# Single-residue edits to a minibinder against ribosomal protein uS17

The starting design was a helical minibinder of 73 residues, modelled against the strands of small ribosomal subunit protein uS17 from an unclassified Acidobacteriota bacterium. All structures and effects on binding described here came from computational prediction, not from experiment.

Target sequence: MADKASTGRHRPTRTGKVSSRSGNKTIVVEITRKVQHPLYKRYINQTKKFYAHDERDQCQVGDWVRIVETRPLSRLKRWRLQEILRHGSGNVAVEKSEKSQT

Starting binder sequence: PSYAERRALYRMDAVMFLNQFFENDLAEKERLRPLFDRMFDEFFEYAMRTGEVKDVDEFMDRFENMFVDEIRQ

Folding the sequences together gives this model.
Amino acid sequence: MADKASTGRHRPTRTGKVSSRSGNKTIVVEITRKVQHPLYKRYINQTKKFYAHDERDQCQVGDWVRIVETRPLSRLKRWRLQEILRHGSGNVAVEKSEKSQT
Amino acid sequence: PSYAERRALYRMDAVMFLNQFFENDLAEKERLRPLFDRMFDEFFEYAMRTGEVKDVDEFMDRFENMFVDEIRQ
Repeated sequence: MADKASTGRHRPTRTGKVSSRSGNKTIVVEITRKVQHPLYKRYINQTKKFYAHDERDQCQVGDWVRIVETRPLSRLKRWRLQEILRHGSGNVAVEKSEKSQT
Repeated sequence: PSYAERRALYRMDAVMFLNQFFENDLAEKERLRPLFDRMFDEFFEYAMRTGEVKDVDEFMDRFENMFVDEIRQ
């Protein structure tokens, strides 16, 4: 684990599940955390949304993706798709290597 | 909160991630659980020892990336 040595050139990345597509080469990536509410002392779900650019419209809803921070592309869109980590929604034939070739 | 209590809270989020990430492949999830458990404990220990991870959001953000990178090798 190479930590604390490189801070100036690091681009933060996030992983999450694509929850929707904007239709404008924009994907919404959601991350949910179960956190303890400080006042109620019970666990609640906290969902965060990240708007990322998918230049080639490669993602489908349900895919797990890695996004990387980039220069702001719009008011909300500060991320871009770096890679698709897993295809979602079961194993629709996309798990076949033929799909990875297209 | 004690070390053990904090570990339990962070582990709830980590397990939720694992279940969601492998929701469609339970066999692979079980195959990778030993790695997941080891990596979680190692990074949690680092986070508690150093204080360089300020909250569960930062912890999970870094842990998810580390885990995904490891299993993609």

Helix 1 of the binder laid L9, M12 and M16 across a patch formed by target T32, R33, K34 and Y43. Further along, binder F17, F21 and F22 covered target W64, L85 and R86, and the following loop reached target K17 and G90. Helix 3 presented a largely acidic face, pairing binder D57, D61, E64 and D69 with target R14, R33, K48 and R66. Each step made one edit to the running best and was compared with it.

## Step 1. N24A

N24A, in the binder loop after helix 1, was predicted to be damaging. The asparagine had rested against target G90, whereas the alanine variant could not be placed on the target with confidence. The amide may have helped to shape the loop, although no contacts were available to test this. The starting design remained the running best.

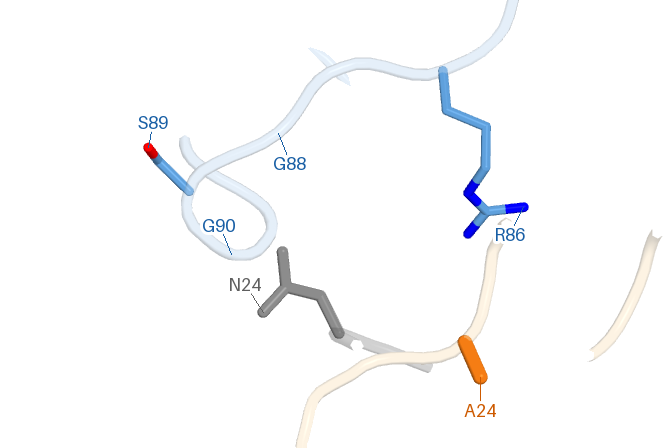
N24A, overlaid on the earlier design's pose near target R86, G88, S89 and G90, with the old side chain gray, the new one orange and target residues blue. In every panel, a dashed line is a polar contact in that particular model; the text follows the consensus of the predictions, so the two can differ.

## Step 2. E52M

The loop edit E52M was predicted to be tolerated, with no clear change, and was not kept. The glutamate had only grazed target K4, and methionine found no lasting partner, suggesting a peripheral position. Elsewhere, binder R72 left target L85 and approached the similarly charged target R66.

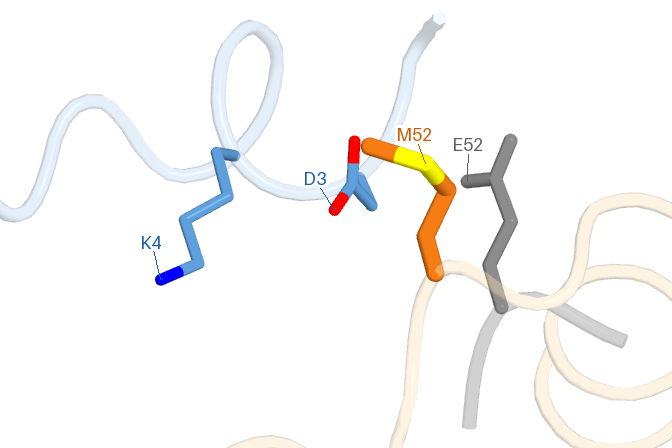
E52M beside target D3 and K4.

## Step 3. Q20Y

In helix 1, Q20Y was predicted to be damaging and was discarded. The glutamine had lain at the very edge of target W64. Aromatic rings often pack well together, but the tyrosine variant yielded no reliable binding arrangement, perhaps because the site could not accommodate its bulk.

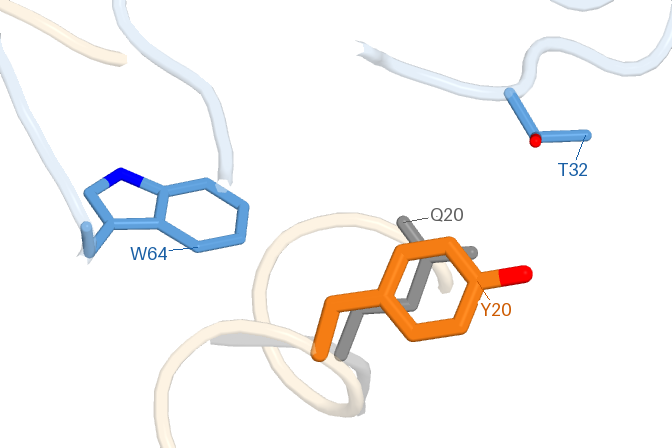
Q20Y near target T32 and W64.

## Step 4. D61T

D61T, in helix 3, was predicted to be highly advantageous and became the running best. The aspartate had formed a salt bridge with target R14; threonine stayed against that arginine and hydrogen-bonded to it. Binder D57 meanwhile exchanged its salt bridge to target K48 for one to R14, while binder M16 and R72 lost contact with target K34 and L85, respectively. A compact, neutral residue may have relieved the crowding of negative charge between binder D57 and E64 while leaving the arginine paired.

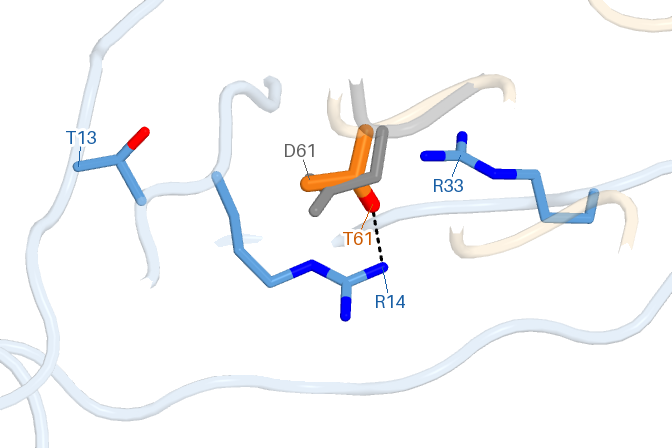
D61T among target T13, R14 and R33.

## Step 5. T61Y

At the same position, T61Y was predicted to be damaging. Tyrosine lay against target R14 without threonine's hydrogen bond, and binder D57 switched back from target R14 to K48. The returning contacts of binder M16 with target K34 and binder R72 with target L85 did not compensate. The ring was probably too large for the arrangement around the arginine, and threonine stayed.

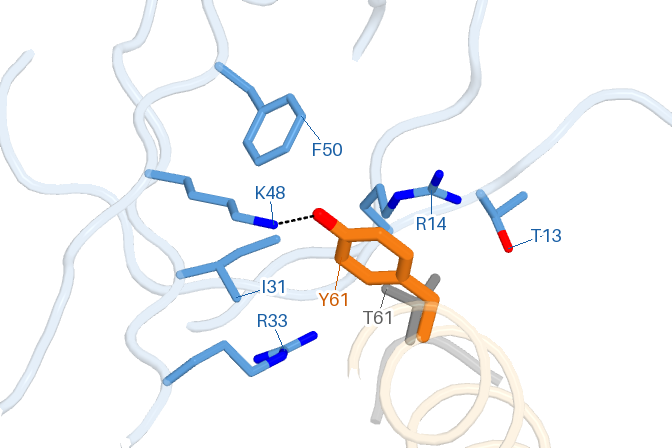
T61Y with target R14, I31, R33, K48 and F50.

## Step 6. N24E

N24E was predicted to be damaging, so the binder loop kept its asparagine, which by then rested on target S89. Glutamate preserved that contact and added a hydrogen bond to the serine's backbone, leaving the decline unexplained by the contacts. Together with the alanine result, this suggested a preference for asparagine's particular size and neutral amide.

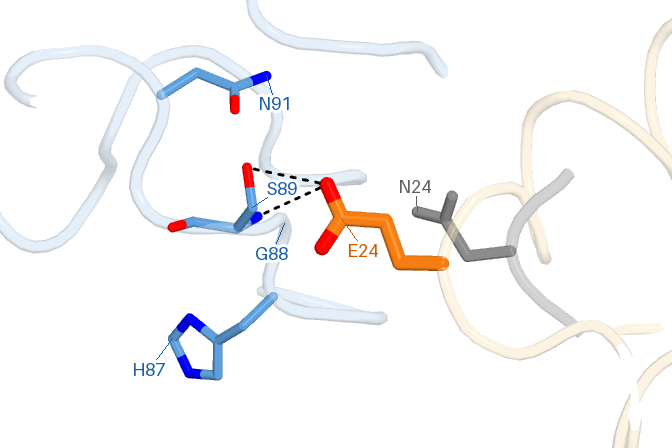
N24E alongside target H87, G88, S89 and N91.

## Step 7. T61E

The prediction for T61E was that it would be severely damaging. Threonine had touched and hydrogen-bonded to target R14, but with glutamate the complex could not be modelled confidently, and the edit was dropped. A nearby arginine evidently did not guarantee that an acid would fit. Aspartate, tyrosine and glutamate had all fared worse than threonine, consistent with a site that preferred a residue both small and uncharged.

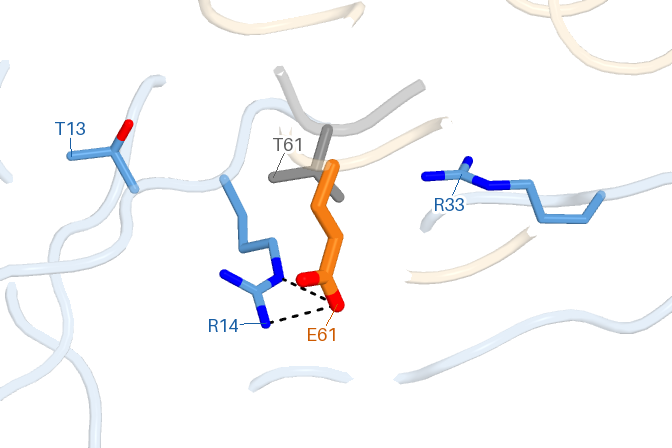
T61E near target T13, R14 and R33.

## Step 8. Q20D

Q20D was predicted to be advantageous and joined D61T in the running best. The glutamine now lay against target W64, and aspartate maintained this contact while forming a salt bridge with target K17. Binder M16 lost its contact with target R33. The gain could have come from the new charge pair or from the shorter side chain, the latter agreeing with tyrosine's poor showing.

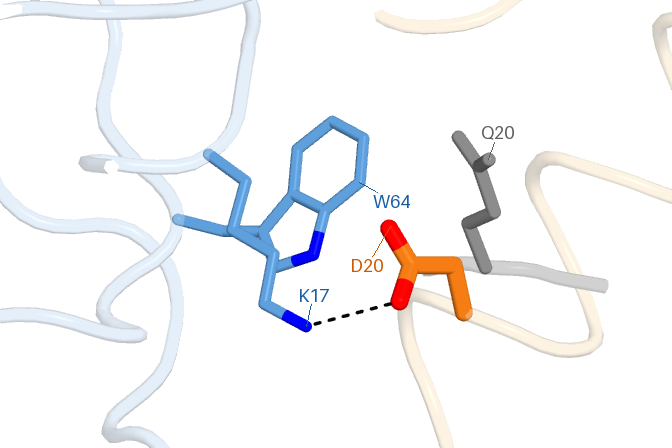
Q20D with target K17 and W64.

## Step 9. D13N

For D13N, in helix 1, the predicted effect was strongly advantageous, and the edit was carried forward. Like aspartate, asparagine lay against target K34 and hydrogen-bonded to its backbone, but it no longer touched target R33. Binder M16 also lost target T32. These contacts did not account for so large a gain. One possibility was that a neutral amide, able to donate as well as accept hydrogen bonds, suited the strand's backbone better than a carboxylate, which is costly to strip of water.

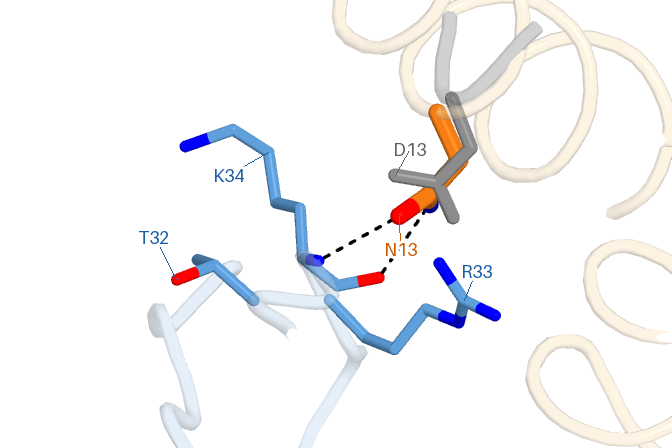
D13N beside target T32, R33 and K34.

## Step 10. L9I

L9I, earlier in helix 1, was predicted to be tolerated and was not adopted. Leucine had touched target V35 and Y43, whereas isoleucine reached only the tyrosine. Hydrophobic cover of that ring apparently sufficed, with either branching pattern.

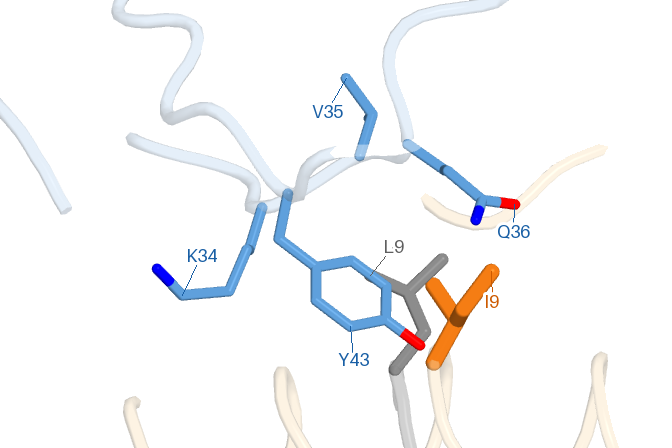
L9I near target K34, V35, Q36 and Y43.

## Step 11. M12E

With M12E, the prediction was again for a tolerated edit, and methionine stayed. It had spanned target K34 and Y43; glutamate gave up the tyrosine but remained against the lysine and formed a salt bridge with it. Binder L9 shifted from target V35 to K34, which binder M16 ceased to touch. The charge pair seemed to offset the lost packing.

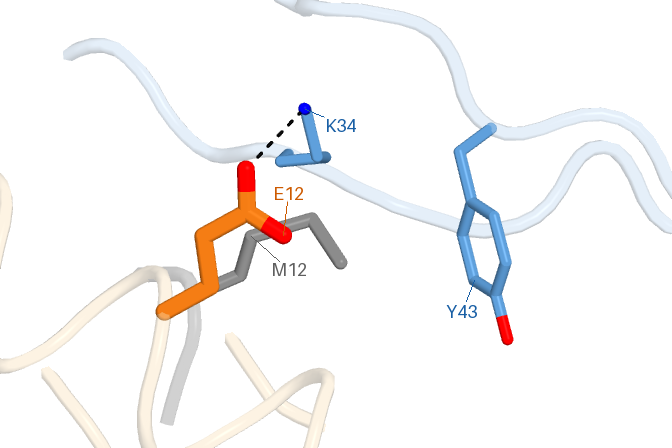
M12E with target K34 and Y43.

## Step 12. F17Y

F17Y, in helix 1, was predicted to be tolerated, without clear benefit. Both rings sat against target W64. Tyrosine added a hydrogen bond to target T15, and binder T61 gained one to target R33, but such bonds may merely have replaced bonds to water. Phenylalanine was retained.

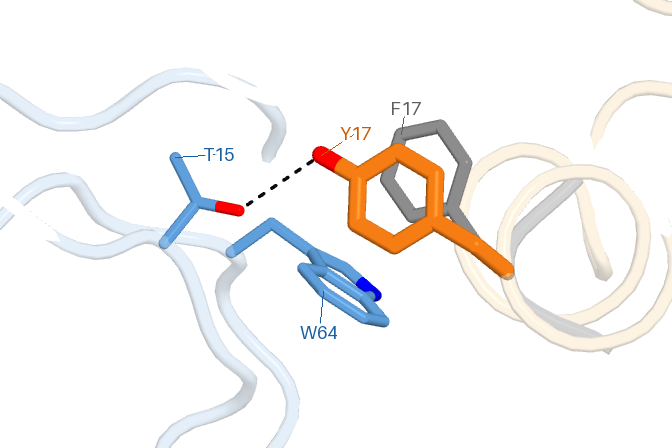
F17Y near target T15 and W64.

## Step 13. D20G

The edit D20G was predicted to be tolerated. Glycine lost aspartate's salt bridge to target K17 and its packing against target W64, but hydrogen-bonded to the tryptophan through the binder's backbone. The salt bridge was therefore dispensable, and small size best fitted all the results at this position. The running best kept aspartate.

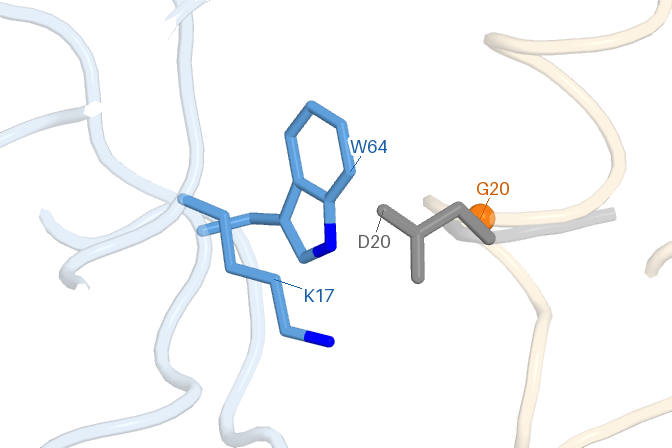
D20G beside target K17 and W64.

## Step 14. D57W

In helix 3, D57W was predicted to be tolerated and was not taken forward. Aspartate's salt bridges to target R14 and R33 gave way to tryptophan packing across target I31, R33, Q46 and K48, with a hydrogen bond to Q46. Broad surface contact appeared to substitute for charge pairing. Binder T61 also lost its hydrogen bond to target R14, suggesting that this bond alone did not explain threonine's value.

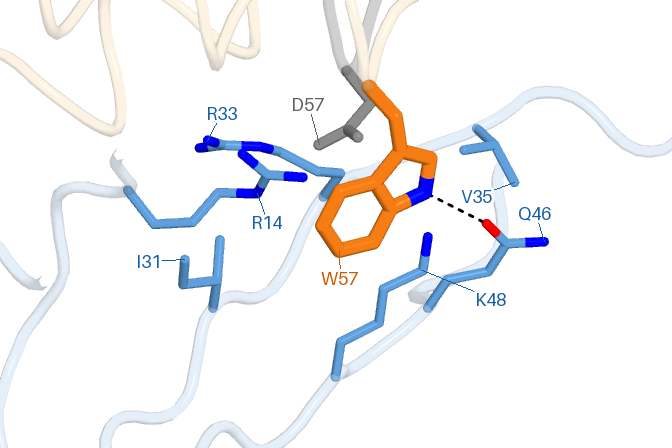
D57W among target R14, I31, R33, Q46 and K48.

## Step 15. F22Y

F22Y, at the end of helix 1, was predicted to be tolerated, leaving the running best unchanged. Both rings lay against target R86, as aromatic groups commonly do with arginine, and the added hydroxyl found no target partner.

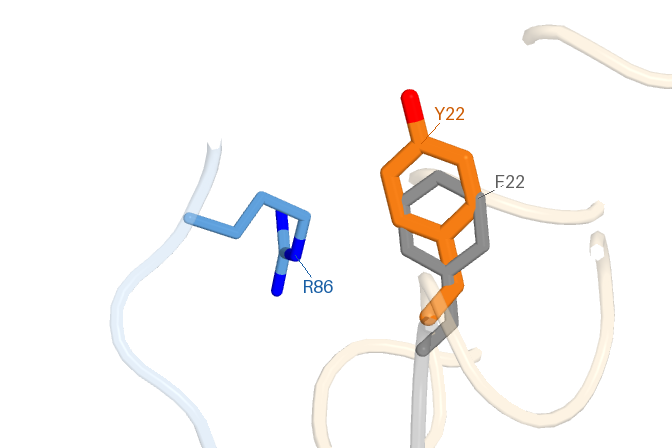
F22Y next to target R86.

## Step 16. E52N

E52N was predicted to be tolerated and was not retained. Glutamate had by then settled against target K4 in a salt bridge, whereas asparagine made no persistent contact. As with methionine, the result implied that this binder loop position contributed little.

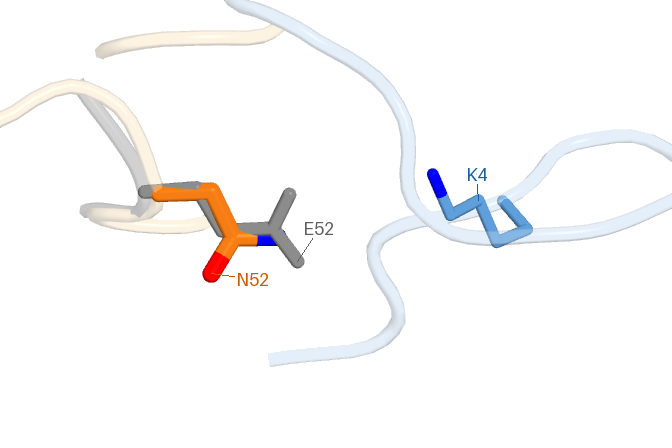
E52N near target K4.

## Step 17. F17P

F17P was predicted to be very damaging and was rejected. Proline touched target W64, as phenylalanine had, so the contacts alone did not explain the loss. Proline lacks the backbone hydrogen needed within a helix and offers less surface than either aromatic residue, so it probably distorted helix 1, covered the tryptophan poorly, or both.

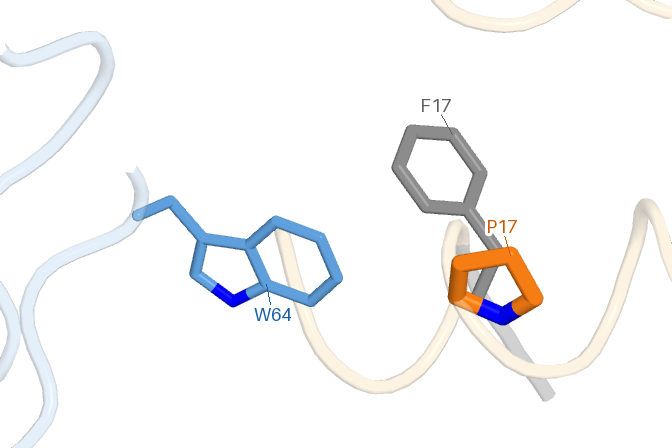
F17P beside target W64.

## The final design and the target's preferences

The best design overall carried D13N, Q20D and D61T, and was predicted to bind far better than the starting design, with a confidently modelled interface.

Final binder sequence: PSYAERRALYRMNAVMFLNDFFENDLAEKERLRPLFDRMFDEFFEYAMRTGEVKDVDEFMTRFENMFVDEIRQ

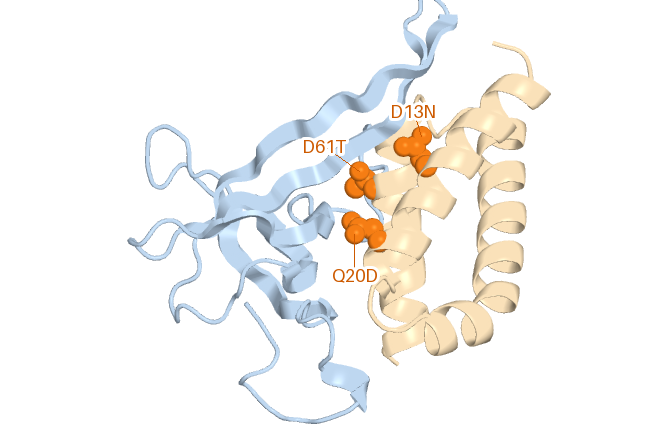
The final complex, with the target pale blue, the binder pale orange and the side chains changed by D13N, Q20D and D61T as orange spheres.

The predictions favored small or neutral side chains at a few binder positions, despite the target's basic surface. These were a neutral amide at 13 against the backbone of target K34, a compact, uncharged residue at 61 beside target R14, and a small residue at 20 next to target W64. At 24, they favored asparagine, which in the final model hydrogen-bonded to target R86 and the backbone of target S89.

Aromatic rings suited binder positions 17 and 22, against target W64 and R86, and either leucine or isoleucine served at 9, against target Y43. Positions 12 and 57 accepted packing or charge pairing, while 52 appeared unimportant. Several other contacts persisted but were never tested: binder F21 and V68 covered target L85, binder D25, E64 and D69 paired with target R86, R33 and R66, respectively, and binder N65 hydrogen-bonded to target T13 and R66.

The predictions argued against proline at binder position 17, a bulky ring at 20 or 61, an acid at 13 or 61, and alanine or glutamate at 24. An extra hydrogen bond or salt bridge was not in itself a reliable route to better predicted binding.